# Changing a minibinder against a bacterial rhodanese domain-containing protein

Target, a rhodanese domain-containing protein or one domain of it: MAKLTEFEQTIAQRIKEQIDLNKDKPELGNVDMEKAMELLKEAGAILLDVRPPAKVSGENAEEADIPDSYYTPYTEFTEYLDILPADKTTPIITACLKGFFANRVKGYLEMLGYENVYAFSGNIEDWIAAHKAHTGEI

Starting binder, 93 residues: SEEAREALQDLAEAAKGDAKLAVAAQIAVNGVQKLAHKARKSGKPVPEEDVEELRQRMLSIVEQAAELGADEERLERVRAFLNSDDFPNLFNQ

This is the structural model for those sequences.
């Protein structure tokens, strides 16, 4: 049986709180493009493109001008903490190619106390392409 | 700045009494952070008209919150920040 330090006990309490917040979320907060766009457009969410640089073959979401989006690569995520909302209830969408990095960063944000974190389960490149098609750019 | 952070928090708190106003406040706060981020990344000030548009949008939210009975001391702090030089200075970094 592991004996946790006081700091680790604090982390464990945060984990419990986040399990409770997520247990009633469909797909544990993993969302498709329609829901992700709805959160961004109509619920005041921000979007984090968390692909490491090696996985960005074209534009990141910020360069593609997706509204309220930022390029915050998973590999250097702690260098981007200053862009995070002060209000921990702000919805945040993390996105990558398959959801792997996105779900990892979702967990980081949850440990930082964010209560409404969602991971886009699809490919951010498809979202960028859809955004460009909507604006008449391809 | 600490004054900017407190004013943005005051705006969000003032808007909590109405669901649509709360979303509008969050979108405006996101806009402040995005515009400041663009200024820092480019190293140049953002267009003055963008700053003024955002200021007026936030002032409109303040006045809607006032009509709904939000705390006037909190609203006065938000108005003071929005009308001060501290607001446009967020975007000159």
């Amino acid at each position: 049986m592991a004996k946790l330090t006081e700091f680790e006990q604090t982390i464990a309490q945060r984990i419990k709180e986040q399990i409770d917040l997520n247990k009633d979320k469909p797909e544990l907060g993993n969302v498709d493009m329609e829901k992700a766009m709805e959160l961004l457009k109509e619920a005041g969410a921000i979007l984090l493109d968390v692909r490491p640089p090696a996985k960005v073959s074209g534009e990141n979401a910020e360069e593609a001008d997706i509204p309220d989006s930022y390029y915050t690569p998973y590999t250097e995520f702690t260098e981007y903490l200053d862009i995070l909302p002060a209000d921990k209830t702000t919805p945040i969408i993390t996105a990558c190619l398959k959801g792997f990095f996105a779900n990892r960063v979702k967990g980081y944000l949850e440990m930082l106390g964010y209560e409404n974190v969602y991971a886009f389960s699809g490919n951010i490149e498809d979202w960028i392409a859809a955004h460009k098609a909507h604006t008449g750019e391809i | 700045s600490e004054e900017a952070r407190e004013a943005l928090q005051d705006l969000a708190e003032a808007a909590k009494g109405d669901a649509k106003l709360a979303v509008a406040a969050q979108i405006a706060v996101n806009g402040v952070q995005k515009l400041a981020h663009k200024a820092r990344k480019s190293g140049k000030p953002v267009p003055e008209e963008d700053v003024e548009e955002l200021r007026q949008r936030m002032l409109s939210i303040v006045e809607q919150a006032a009509e709904l009975g939000a705390d006037e001391e909190r609203l006065e702090r938000v108005r003071a920040f929005l009308n001060s030089d501290d607001f446009p200075n967020l975007f000159n970094q």

The binder rests its second helix against the target. Binder V23, Q26 and N30 meet the target's A43–I46 stretch and T90, K34 meets the target strand at S69 and Y70, and binder H37 and K41 reach target E62.

All structures and binding outcomes here are computed, not measured. Each variant makes changes to the reference, the best binder so far, which is replaced only when predicted binding improves.

## A12→L + K16→S + Q26→M

Binder A12 and K16 have no steady partners, while Q26 contacts target G44 and hydrogen-bonds to T90. Are these changes likely to reinforce the interaction?

No, they likely undermine it. L12 rests against target D87, and M26 keeps the packing but loses the hydrogen bond, a possible cost of replacing an amide with a thioether.

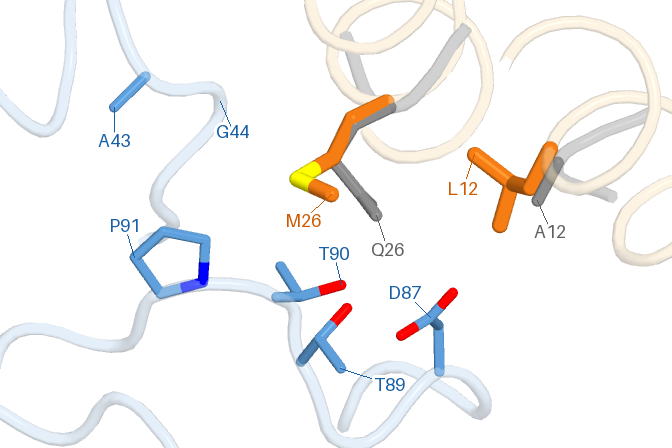
Q26→M and A12→L near target G44, D87 and T90, with old side chains gray, new ones orange and target residues blue. Here and below, any dashes link polar atoms that lie close in one sampled model; the description keeps to bonds found in a majority of the models.

## V23→G + K34→E + K41→L

Binder V23 touches target A43, K34 hydrogen-bonds with target S69 and Y70, and K41 forms a salt bridge with target E62. What verdict would you give this variant?

Unfavourable: predicted binding drops sharply, and no reliable complex emerges. Losing both lysines and adding a carboxylate probably suits this acidic surface poorly.

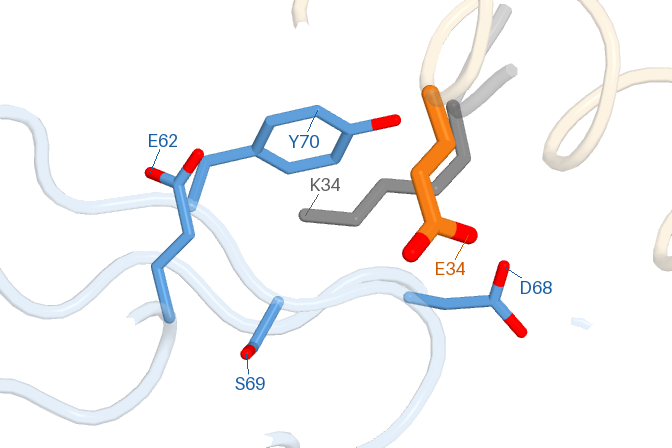
K34→E beside target E62, D68, S69 and Y70.

## I27→D + Q33→R + K34→Q

Binder I27 grazes target K41 and G44, Q33 brushes target Y70 and I83–A86, and K34 holds the target strand. Does this variant bind more tightly than the reference?

No, modelled binding is much weaker. R33 lies against target Y70 and P85, and Q34 still bonds to the strand. However, D27 sits near target D68, so repulsion may contribute.

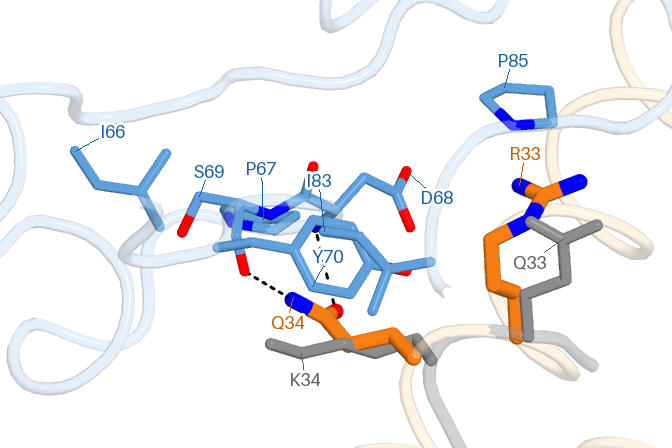
K34→Q and Q33→R near target D68, S69, Y70 and P85.

## V23→A + K34→Y + H37→F

Binder V23 meets target A43, K34 and H37 lean on target Y70, and H37 hydrogen-bonds to target E62. What would you expect from these changes?

Expect far weaker binding, with no dependable placement. Phenylalanine cannot replace histidine's hydrogen bond, and two larger rings might crowd target Y70.

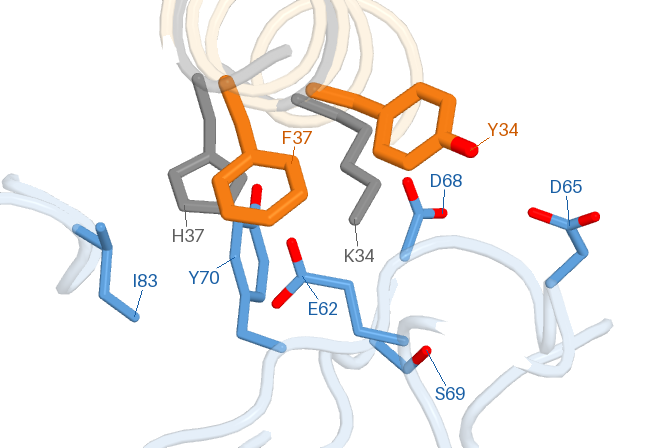
K34→Y and H37→F laid onto the reference pose near target E62 and Y70.

## I27→E + K34→S + K41→N

Binder I27 skims target G44, K34 grips the target strand, and K41 pairs with target E62. Are these changes harmful or helpful?

Very harmful, by prediction, and the bound arrangement is uncertain. The helix becomes more negative opposite target E62 and D68, which plausibly discourages association.

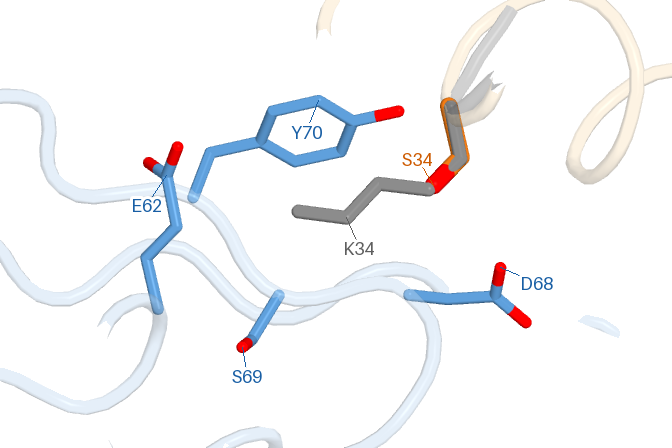
K34→S laid onto the reference pose near target E62, D68, S69 and Y70.

## V23→A + R40→Q + K41→L

Binder V23 contacts target A43, R40 grazes target D82 and I83, and K41 bridges to target E62. Is the interaction likely to be reinforced?

No, it is likely undermined severely, and the binder finds no convincing position. Removing two positive charges near target carboxylates may be the cause.

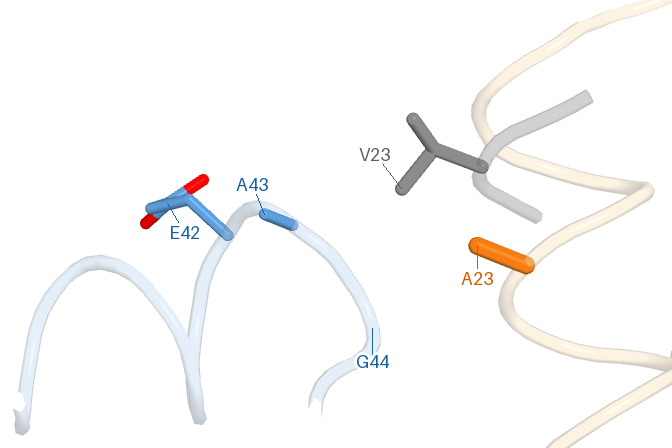
V23→A beside target E42, A43 and G44.

## K34→H + H37→V + R40→W

Binder K34 bonds to the target strand and H37 to target E62, while R40 lightly touches target D82. What is your verdict on binding?

Unfavourable: computed binding falls steeply, leaving no trustworthy contacts to inspect. Lost charge and hydrogen bonding are plausible causes.

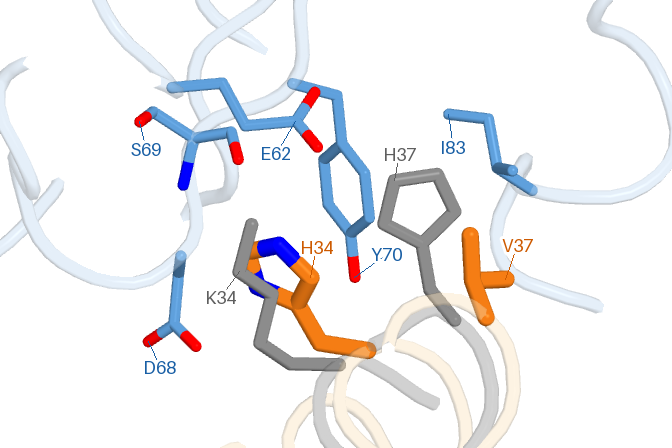
K34→H and H37→V laid onto the reference pose near target E62, S69 and Y70.

## A12→D + V23→Q + Q33→H

Binder A12 lacks a steady contact, V23 touches target A43, and Q33 skims target Y70 and I83–A86. Does this variant bind more tightly than the reference?

No, predicted binding is far weaker, with no settled pose. Since leucine at binder position 12 reaches target D87, aspartate there might be repelled.

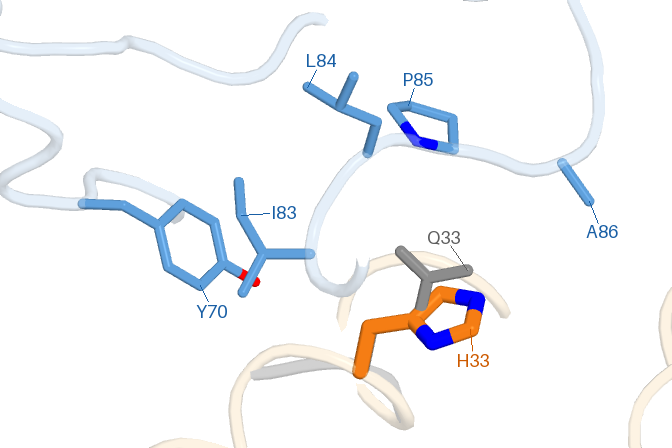
Q33→H laid onto the reference pose near target Y70 and I83–A86.

## Q9→L + A12→T + V23→A

Binder Q9 and A12, on the first helix, have no steady partners, and V23 rests on target A43. What would you expect against the target?

Expect stronger binding, probably. This variant becomes the reference, and all three changes carry forward.

L9 nestles against target A86 and D87, and T12 touches and hydrogen-bonds to D87. Unchanged binder residues join in: R5 meets target A86 and K16 forms a salt bridge with D87, although E13 also brings a negative charge close. A23 only grazes target E42. Recruiting the first helix as a second binding surface likely explains the gain, but no single change can be credited.

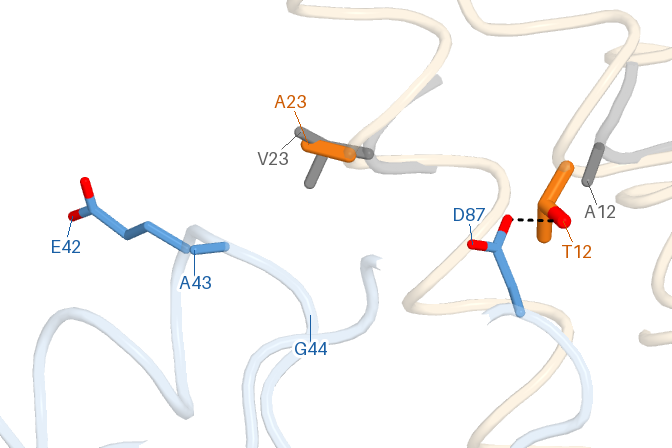
V23→A and A12→T near target E42, A43, G44 and D87.

## R5→K + I27→Y + N30→R

Binder R5 touches target A86, I27 brushes target K41, E42 and G44, and N30 hydrogen-bonds to the target backbone at G44 and A45. Is this combination harmful or helpful?

Very harmful, apparently: the prediction yields no reliable complex. Larger side chains may not fit where asparagine's short amide meets the loop.

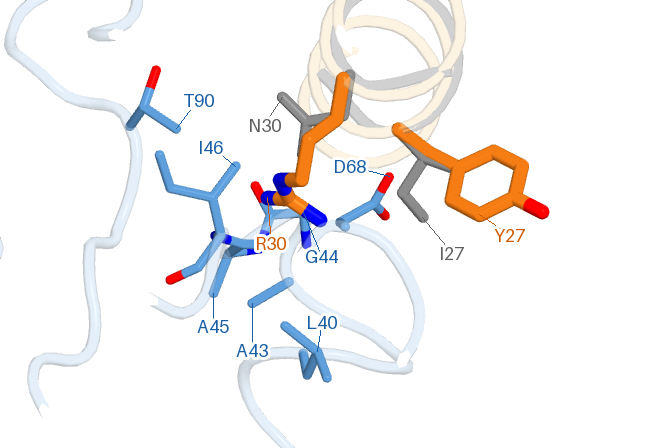
N30→R and I27→Y laid onto the reference pose near target G44, A45 and I46.

## L9→E + K16→Q + Q26→Y

Binder L9 and K16 engage target D87, K16 also bonds to target T89, and Q26 bonds to target T90. Are these changes likely to reinforce the interaction?

No, they likely undermine it badly, and the placement becomes uncertain. Adding an acid while removing a lysine could turn attraction to target D87 into repulsion.

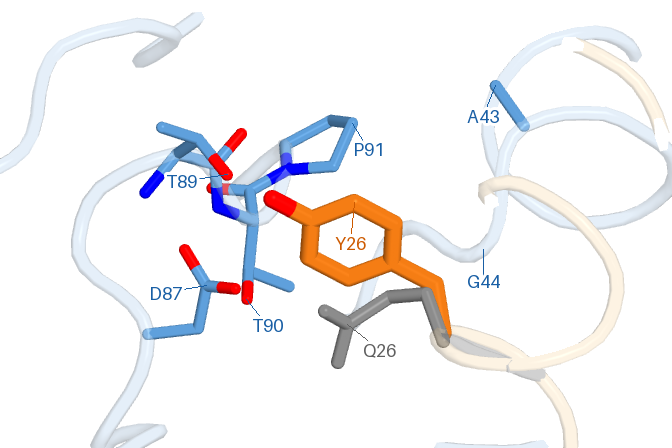
Q26→Y laid onto the reference pose near target G44 and T90.

## L9→F + E13→P + K38→F

Binder L9 covers target A86 and D87, E13 lies near that same aspartate, and K38 grazes target D65. What verdict would you give?

Unfavourable: modelled binding goes down sharply. F9 touches only target A86, P13 and F38 have no steady partners, and binder R5 and T12 lose their contacts. Proline may distort the first helix, outweighing any relief from charge repulsion.

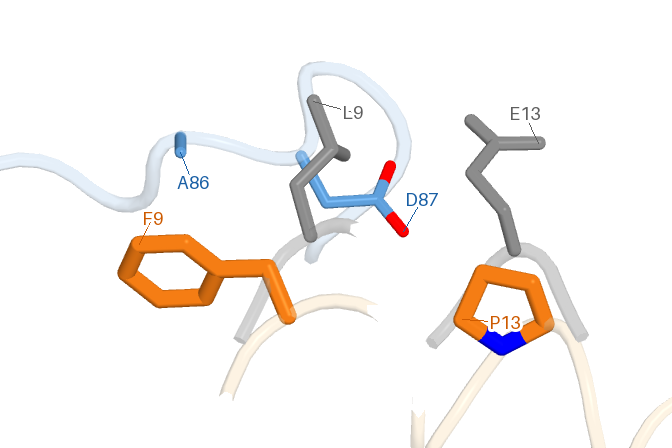
L9→F and E13→P beside target A86 and D87.

## Q33→Y + H37→W + K41→W

Binder Q33 brushes target Y70, I83 and P85, while binder H37 and K41 engage target E62. Does this variant bind more tightly than the reference?

No, computed binding is much weaker, without a credible pose. The bulky aromatics probably trade polar pairing for crowding.

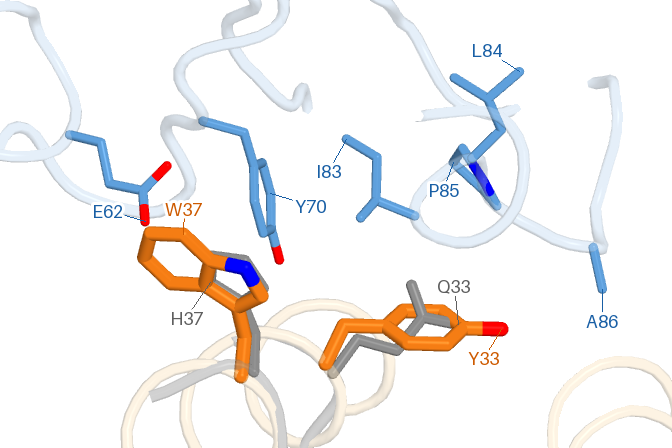
H37→W and Q33→Y laid onto the reference pose near target E62, Y70 and I83.

## R5→F + L9→A + K41→R

Binder R5 and L9 rest on target A86, L9 also touches target D87, and K41 pairs with target E62. What would you expect here?

Expect much weaker binding. F5 and R41 keep their predecessors' contacts, and binder K34 gains a salt bridge to target E62. Yet A9 makes no steady contact and T12 releases target D87, suggesting that leucine's bulk helps seat the first helix.

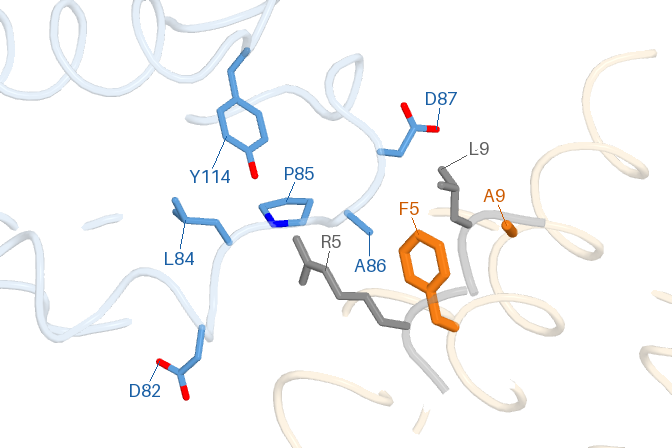
R5→F and L9→A near target P85, A86 and D87.

## I27→V + H37→R + K38→E

Binder I27 skims target K41, E42 and G44, H37 engages target E62 and Y70, and K38 grazes target D65. Are these changes harmful or helpful?

Strongly harmful, by prediction, with no dependable bound arrangement. Reversing a charge near target D65 may contribute, though there are no contacts to confirm it.

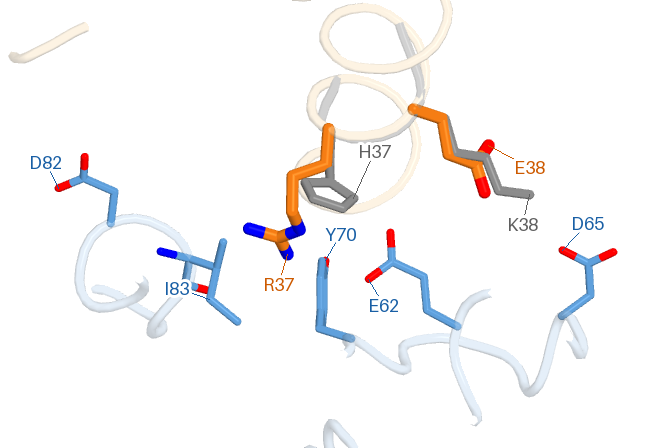
H37→R and K38→E laid onto the reference pose near target E62, D65 and Y70.

## Q26→K + I27→R + K41→Q

Binder Q26 bonds to target T90, I27 lightly touches the target around G44, and binder K41 bridges to target E62. Is the interaction likely to be reinforced?

No, it is likely undermined greatly, and the binder has no clear placement. Losing the salt bridge, the amide at position 26, or both could be responsible.

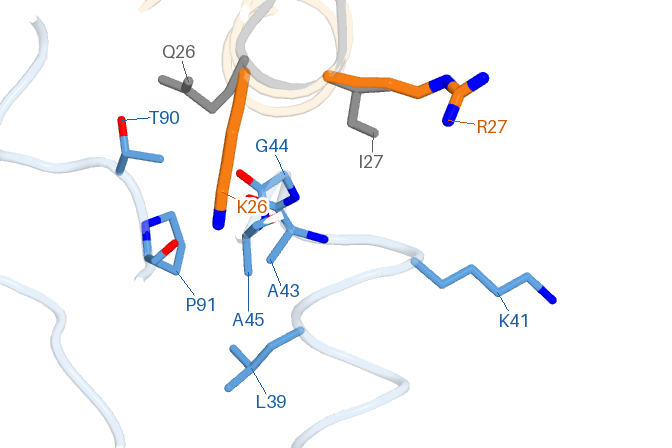
Q26→K and I27→R laid onto the reference pose near target K41, G44 and T90.

## Q26→N + I27→R + V29→A

Binder Q26 contacts target G44 and T90, I27 grazes target K41, E42 and G44, and V29 has no steady partner. What verdict would you give?

Favourable: predicted binding goes up, and these changes carry forward in the new reference.

N26 keeps glutamine's contacts and adds a hydrogen bond to the backbone of target A43. R27 bonds to the backbone of target K41, while A29 makes no steady contact. Binder Q33 gains bonds to the target backbone at D82 and L84, and H37 reaches target I83, although N30 loses its bond to target A45. The shorter amide and long arginine may together fit the exposed backbone better. R27 also appears in the preceding, much weaker variant, so it is no guarantee alone.

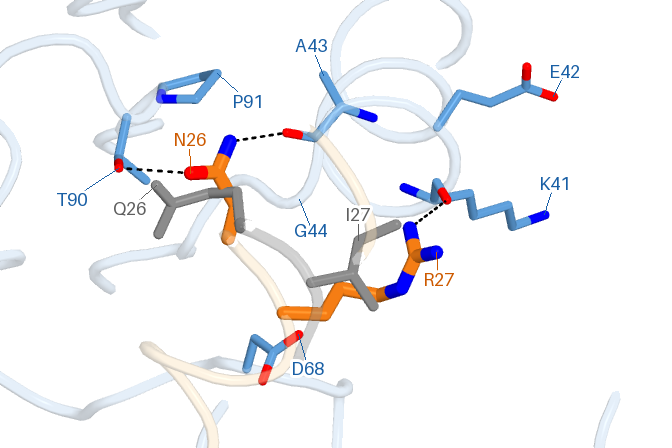
Q26→N and I27→R near target K41, A43, G44 and T90.

## Q33→E + H37→R + E72→Q

Binder Q33 bonds to the backbone of target D82 and L84, H37 meets target E62, Y70 and I83, and E72 has no steady partner. Does this variant bind more tightly than the reference?

No, modelled binding is weaker. R37 forms a salt bridge with target E62, but E33 merely touches target I83, and K34's backbone loses its bond to target Y70. Glutamate cannot donate hydrogen bonds to backbone carbonyls, which may explain part of the loss.

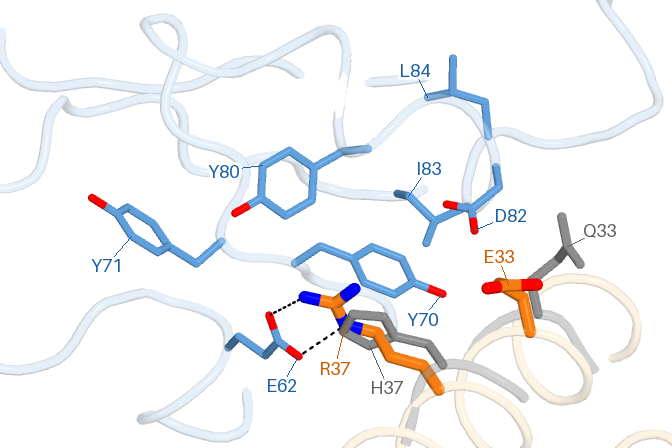
H37→R and Q33→E near target E62, Y70, D82, I83 and L84.

## L8→M + L9→Q + K41→T

Binder L8 grazes target A86, L9 lies against target A86 and D87, and K41 pairs with target E62. What would you expect from these changes?

Expect far weaker binding, with no reliable complex. The variant probably gives up both nonpolar packing on the first helix and a salt bridge on the second.

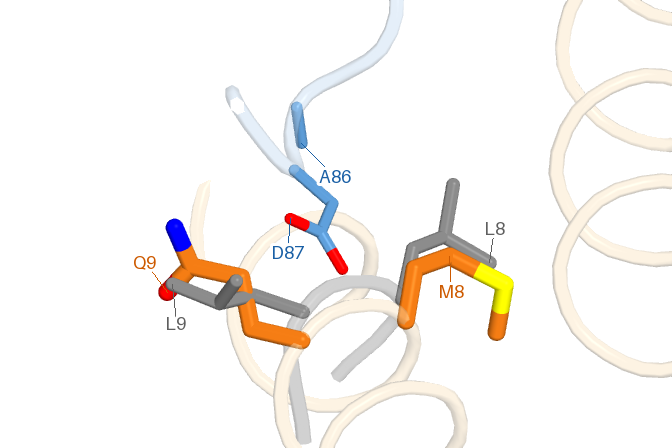
L9→Q and L8→M beside target A86 and D87.

## What this target wants from a binder

The best design carries Q9→L + A12→T + V23→A + Q26→N + I27→R + V29→A. It has a confidently modelled interface and is predicted to bind far better than the start.

Final binder: SEEAREALLDLTEAAKGDAKLAAAANRAANGVQKLAHKARKSGKPVPEEDVEELRQRMLSIVEQAAELGADEERLERVRAFLNSDDFPNLFNQ

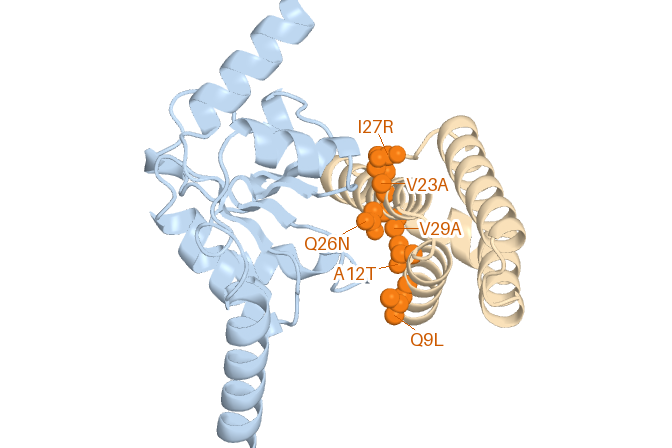
The final complex, with the target pale blue, the binder pale orange and side chains that differ from the start as orange spheres.

The predictions favor a binder that engages with two helices. On the first, they favor a medium-sized nonpolar side chain at position 9, a small hydrogen-bonding one at 12 and a positive one at 16, gathered around target A86 and D87.

On the second, alanine suffices at 23, while N26, R27, N30, Q33 and K34 supply hydrogen bonds to the target's backbone. Binder H37 combines a bond to target E62 with packing against Y70 and I83, and positive side chains at 40 and 41 pair with target D82 and E62.

The predictions disfavor new acids facing target D65, D68 or D87, proline within the first helix, bulky aromatics along the second, and loss of binder K34 or K41. Because every variant combines changes, these preferences remain inferences about the individual positions.